# A helical minibinder against an archaeal DUF192 protein

Our target is a DUF192 domain-containing protein from Archaea: MAKYVEILNGNIILASKAKYLEHFLPKLKGLMFTLPLRKGKGIVLVAPGEGILETMIHMLFVFYPLDIVWLNSNYEVVDFRKMIMPFTPFVSPNKPAKYVLELAHGSIKHIKIGDKLMFKDLEEPKSKHI

Our starting binder is a minibinder of 70 residues: DEELKRLEGETAELVAEIKKLGAFNPEDYTPDLAKGKAAADAEDPEEGIIQFFRKLIARLEVKLAEARAQ

The site is mostly hydrophobic. A helical stretch of the target presents F24, L25, L28 and K29, while its loops supply M32, F33 and T34, then H58, L60, F61 and F63, and farther along F87, P89 and F90. The binder covers this surface with three helices. Helix 1 runs from target F24 past H58 to P89, helix 2 lies against target F61, F63 and F33, and helix 3 meets target L25, M32, F33 and F61.

Nothing here has been measured at the bench, as the structures and the effects on binding all come from computation. We compare each variant with the template, meaning the best design up to that point.

## Around target F33 and H58

We begin with L33->W in helix 2, where the binder's leucine rests against target F33 and F63. Predicted binding is weaker, so the leucine stays. The model cannot place this variant on the target with confidence, which leaves us no new contacts to inspect. An aromatic ring might seem a natural partner for two phenylalanines, but tryptophan is probably too broad and rigid for the space.

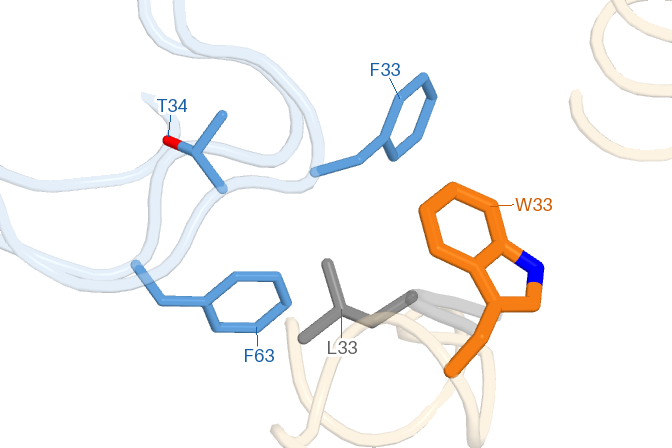
L33->W is laid onto the template's pose near target F33, T34 and F63, with the old side chain in gray, the new one in orange and target residues in blue. Each close-up shows one of several predicted models, with close polar atoms joined by dashes; some don't hold up in repeat predictions, and the text doesn't count them.

In helix 1, binder E8 lies against target L28 and H58 and makes a hydrogen bond to the histidine. The replacement E8->W is computed to be unfavorable, and the template stands. No reliable pose emerges. Tryptophan removes a hydrogen-bond acceptor and adds a great deal of bulk, and either change could be responsible.

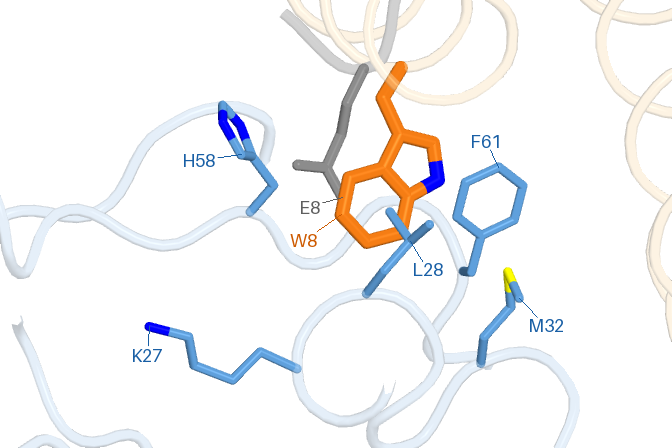
E8->W is shown with target K27, L28, M32, H58 and F61.

Next comes K37->F, at a helix 2 lysine that only grazes target F33. This variant is predicted to bind worse and is set aside. Its placement is uncertain, so contacts cannot tell us why. Evidently, having a target phenylalanine nearby is not enough to make a position suit another ring.

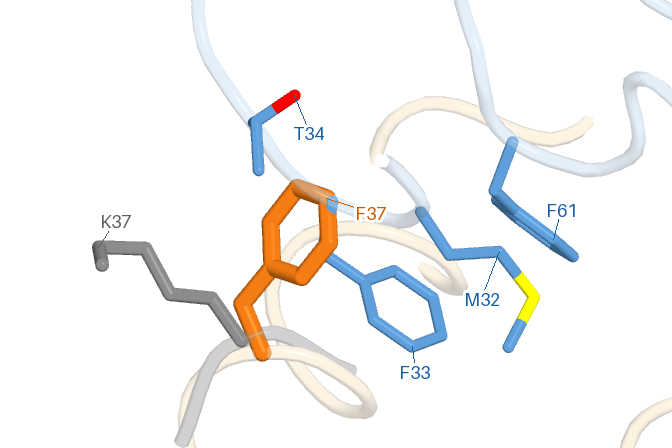
K37->F is overlaid on the template's pose beside target M32, F33, T34 and F61.

Now take two replacements together, E13->T and L33->M. Binder E13 leans on target F90, and binder L33, as we have seen, meets target F33 and F63. Predicted binding is improved, and both replacements enter the template. The threonine hardly reaches F90, while the methionine keeps both phenylalanines and adds target T34. A slender, flexible hydrophobic chain may follow this surface more closely than leucine or tryptophan can, although we cannot divide the credit between the two changes.

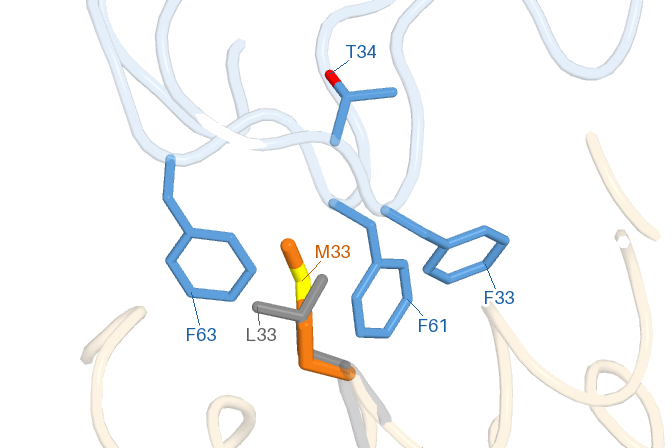
L33->M is shown among target F33, T34, F61 and F63.

In helix 3, F53->Y adds a hydroxyl to a binder ring that sits against target M32. The variant is far inferior by the score, and we keep phenylalanine. The model finds no dependable binding arrangement. One plausible reading is that the hydroxyl lands in tight, nonpolar surroundings, where it gives up water without finding a hydrogen-bond partner.

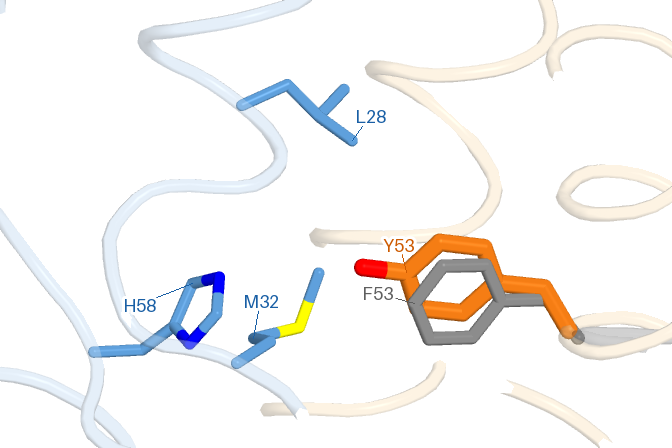
F53->Y is superimposed on the template's pose with target L28, M32 and H58.

## From target F24 to P89 and F90

At the binder's N terminus, D1 touches target F24, and D1->E lengthens that side chain by one methylene while keeping its charge. Predicted binding is reduced, so aspartate remains. The glutamate touches the same phenylalanine, and the contacts leave the difference unexplained.

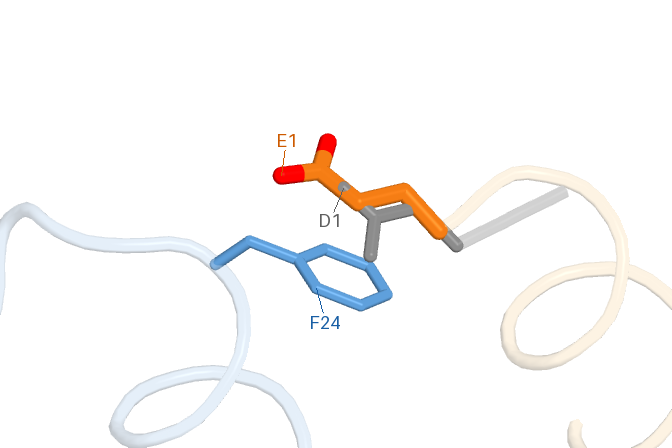
D1->E is shown next to target F24.

Along helix 1 we come to A12->V, where the binder's alanine contacts target P89 and F90. This variant is predicted to bind better and becomes the template. Valine holds on to both partners and also reaches target H58 and L60. Elsewhere, binder K19 loses a contact with target F87, and binder F53 loses one with target M32. Because the replacement comes alone, we can assign the gain to it. Its extra methyl groups probably fill a hydrophobic gap between two target loops.

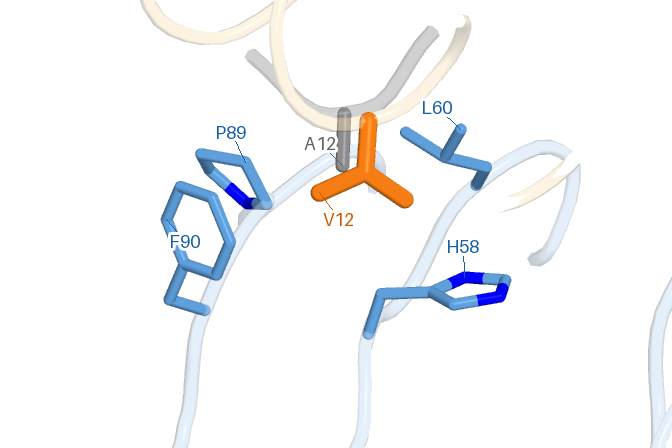
A12->V is shown with target H58, L60, P89 and F90.

The next variant combines L4->M with A40->G. In the template, binder L4 sits against target F24 and L28, and binder A40 against target K29. Predicted binding is much weaker, and neither change is kept. There is no trustworthy pose to examine. Glycine removes a contacting methyl group and tends to loosen a helix, while methionine may fit less snugly than the branched leucine. Either or both could be at fault.

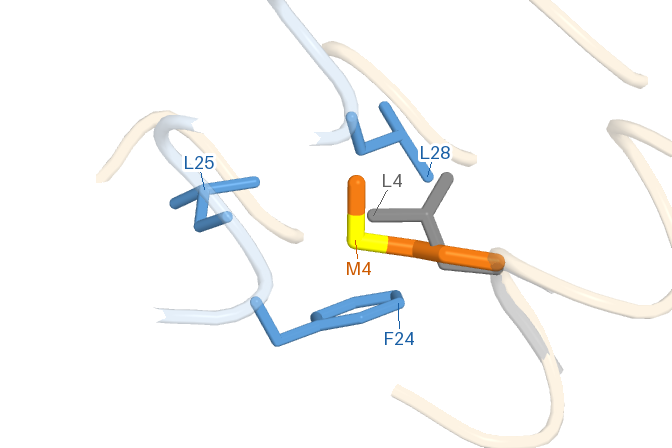
L4->M is laid onto the template's pose by target F24, L25 and L28.

What about A16->V together with F52->V? Binder A16 touches target P89 and F90, and binder F52 lies against target F33 and F61. The pair is computed to be strongly unfavorable, so the template is retained. The model does not settle on a pose. Removing a ring from an aromatic cluster could well leave a cavity, but a valine at position 16 might also crowd the target loop, and this variant cannot distinguish the two.

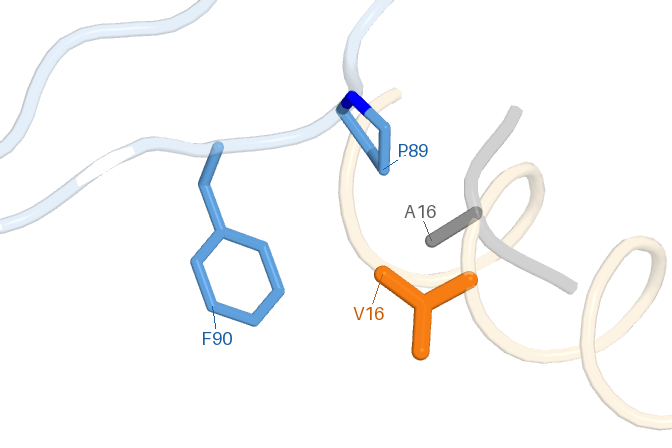
A16->V is shown beside target P89 and F90.

## Around target F63 and F87

We turn to D1->W with M33->Y. Binder D1 is next to target F24, and binder M33 rests on target F33 and F63. Predicted binding is greatly reduced, and both replacements are dropped. No convincing complex is modelled. Together with the earlier tryptophan at position 33, this hints that large rings fit poorly there. Position 1 has also proved sensitive, however, so we cannot blame tyrosine alone.

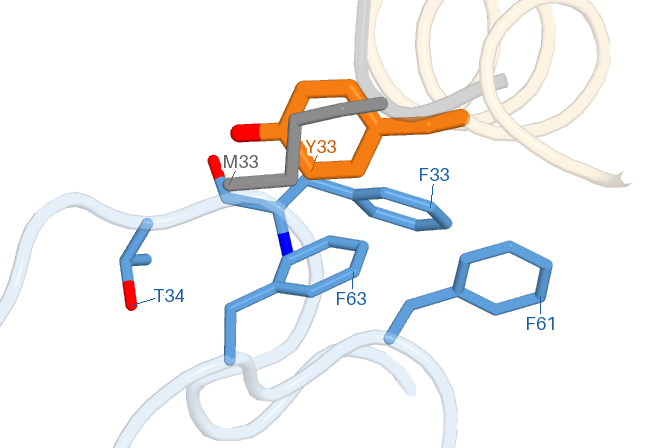
M33->Y is shown among target F33, T34, F61 and F63.

About one helical turn from binder M33, T30->R replaces a threonine that just brushes target F63. The variant is superior by the score, and arginine is carried forward. The new side chain makes fuller contact with F63. Reach is the likely explanation, since arginine has a long aliphatic stem and a flat, positively charged end, both of which can lie against an aromatic ring.

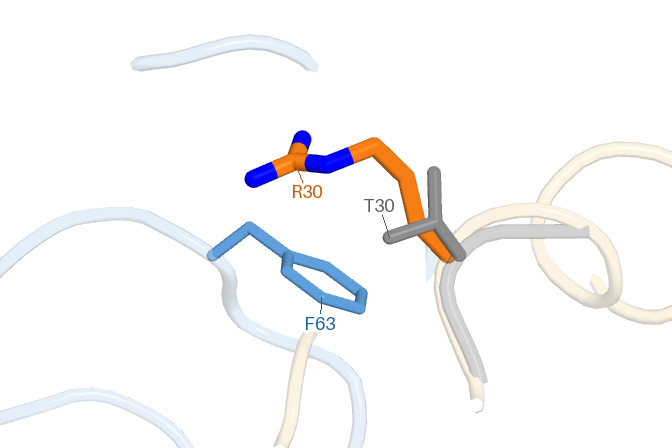
T30->R is shown next to target F63.

Now consider K19->Q in helix 1 with I49->L in helix 3. The binder's lysine contacts target P89, and its isoleucine contacts target K29. Predicted binding is stronger, and the template takes up both. Glutamine forms a hydrogen bond to the backbone of target F87, while leucine lightly touches target L25, L28, K29 and F33. Even a hydrophobic loop has polar backbone groups, and an amide side chain is well suited to pair with them. That bond may explain the gain, though leucine's different shape could contribute too.

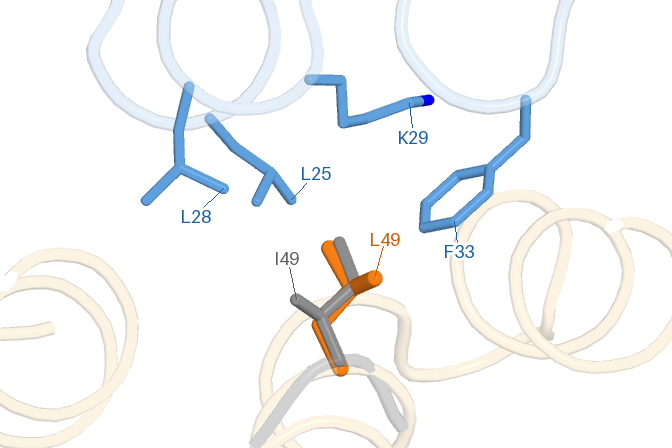
I49->L is shown with target L25, L28, K29 and F33.

## The target loop from H58 to F61

Here we pair E8->L with V12->A. Binder E8 contacts target L28 and hydrogen-bonds to H58, and binder V12 spans target H58, L60, P89 and F90. Predicted binding is essentially unchanged, so the template stays as it is. Leucine gives up the histidine and lies against target L28 and M32, while alanine keeps only P89 and F90.

Other contacts shift as well. Binder L49 settles against target F33, and binder F53 gains target F33 and F61, whereas binder A16 loses target F90 and binder M33 loses target F61. The added hydrophobic packing may offset the loss of valine, but we have no variant with E8->L alone to confirm that.

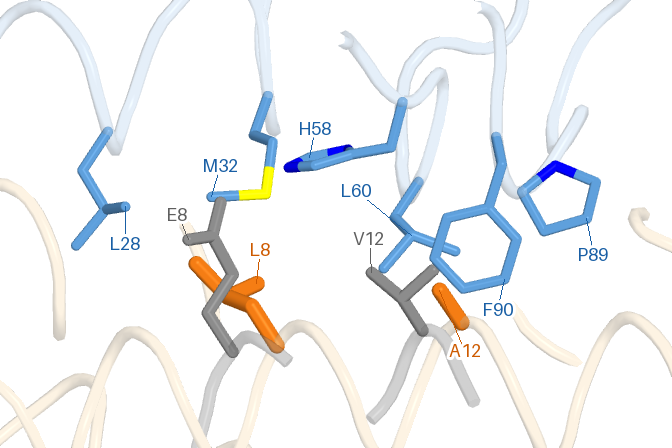
E8->L and V12->A are shown with target L28, M32, H58, L60, P89 and F90.

The same V12->A now comes with D1->E, at the binder aspartate beside target F24. The valine being replaced again bridges target H58, L60, P89 and F90. This combination is inferior by the score and is not adopted. Glutamate still meets target F24, but alanine falls short of H58 and L60, and binder A16 loses target F90. The result agrees with the single replacements, which favor aspartate at position 1 and valine at position 12, so both changes probably carry a cost.

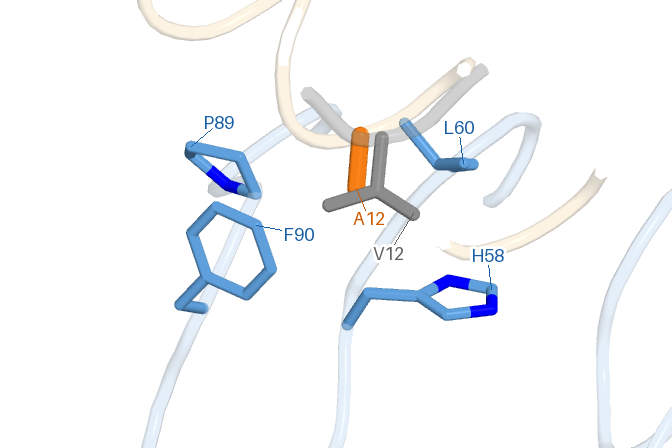
V12->A is shown near target H58, L60, P89 and F90.

In helix 3 we have P45->E with F52->W. Binder P45 rests on target L25, and binder F52 on target F33 and F61. The variant is predicted to bind far worse, and both original residues stay. Its position on the target cannot be assigned reliably. Glutamate would put a charge against a leucine, and tryptophan may overfill the aromatic cluster. Both variants that alter binder F52 fare badly, which suggests that phenylalanine fits well, but each carries a second replacement.

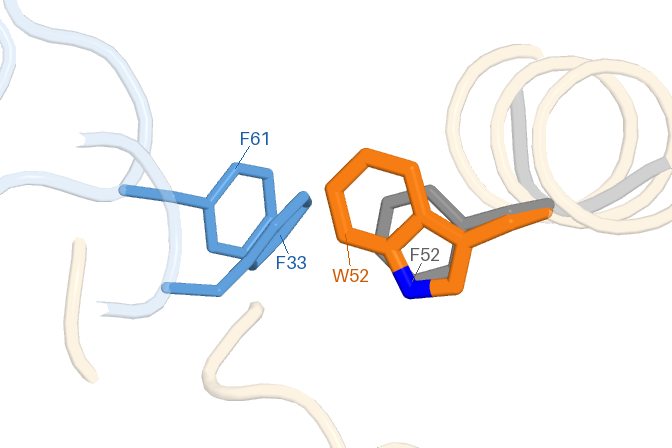
F52->W is overlaid on the template's pose with target F33 and F61.

With E8->D, we shorten the binder glutamate that lies against target L28 and H58 and hydrogen-bonds to the latter. The change is computed to be about neutral, and the template keeps glutamate. Aspartate preserves both the L28 contact and the hydrogen bond, which probably explains why the shorter chain is tolerated.

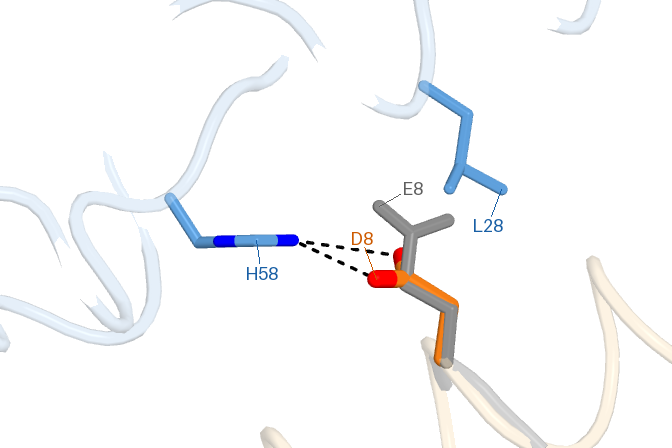
E8->D is shown beside target L28 and H58.

## The interface as a whole

The best design of the series is predicted to bind far better than the start, and its interface is modelled with confidence. It carries A12->V, E13->T, K19->Q, T30->R, L33->M and I49->L.

Its sequence is: DEELKRLEGETVTLVAEIQKLGAFNPEDYRPDMAKGKAAADAEDPEEGLIQFFRKLIARLEVKLAEARAQ

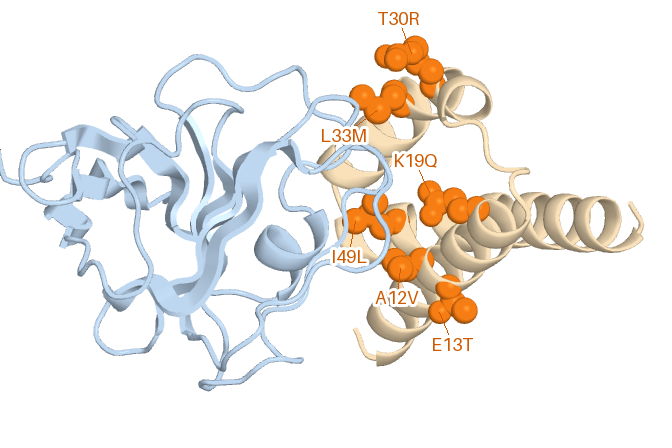
The final complex is shown with the target in pale blue, the binder in pale orange and the side chains that differ from the start as orange spheres.

So what does this target want from a binder? The predictions favor a hydrophobic face with closely fitted side chains. On helix 1, the clearest preference is for valine over alanine at position 12, bridging two target loops with binder T11, V15 and A16 alongside. Binder Y29, D32, M33, F52 and L56 gather around target F61, and binder F53 meets target M32. Phenylalanine is favored over tyrosine at 53. Flexible methionine at 33 and phenylalanine at 52 also appear suitable, though that evidence comes from paired replacements.

Around this core, the predictions favor a long arginine at position 30 against target F63, and aspartate over glutamate at position 1. Glutamine at 19, which arrives together with leucine at 49, bonds to the target backbone. Position 8 accepts either acidic residue as a partner for target H58, and possibly leucine for packing instead.

The predictions discourage tryptophan at binder positions 8 and 33, phenylalanine at 37 and a ring hydroxyl at 53. Less certainly, they argue against disturbing binder L4, A40 and P45, which meet the target's helical stretch. Although this site is rich in phenylalanines, every variant that introduces a new aromatic residue is predicted to bind worse, so the favored binder keeps the rings it has and extends its contacts with nonaromatic side chains.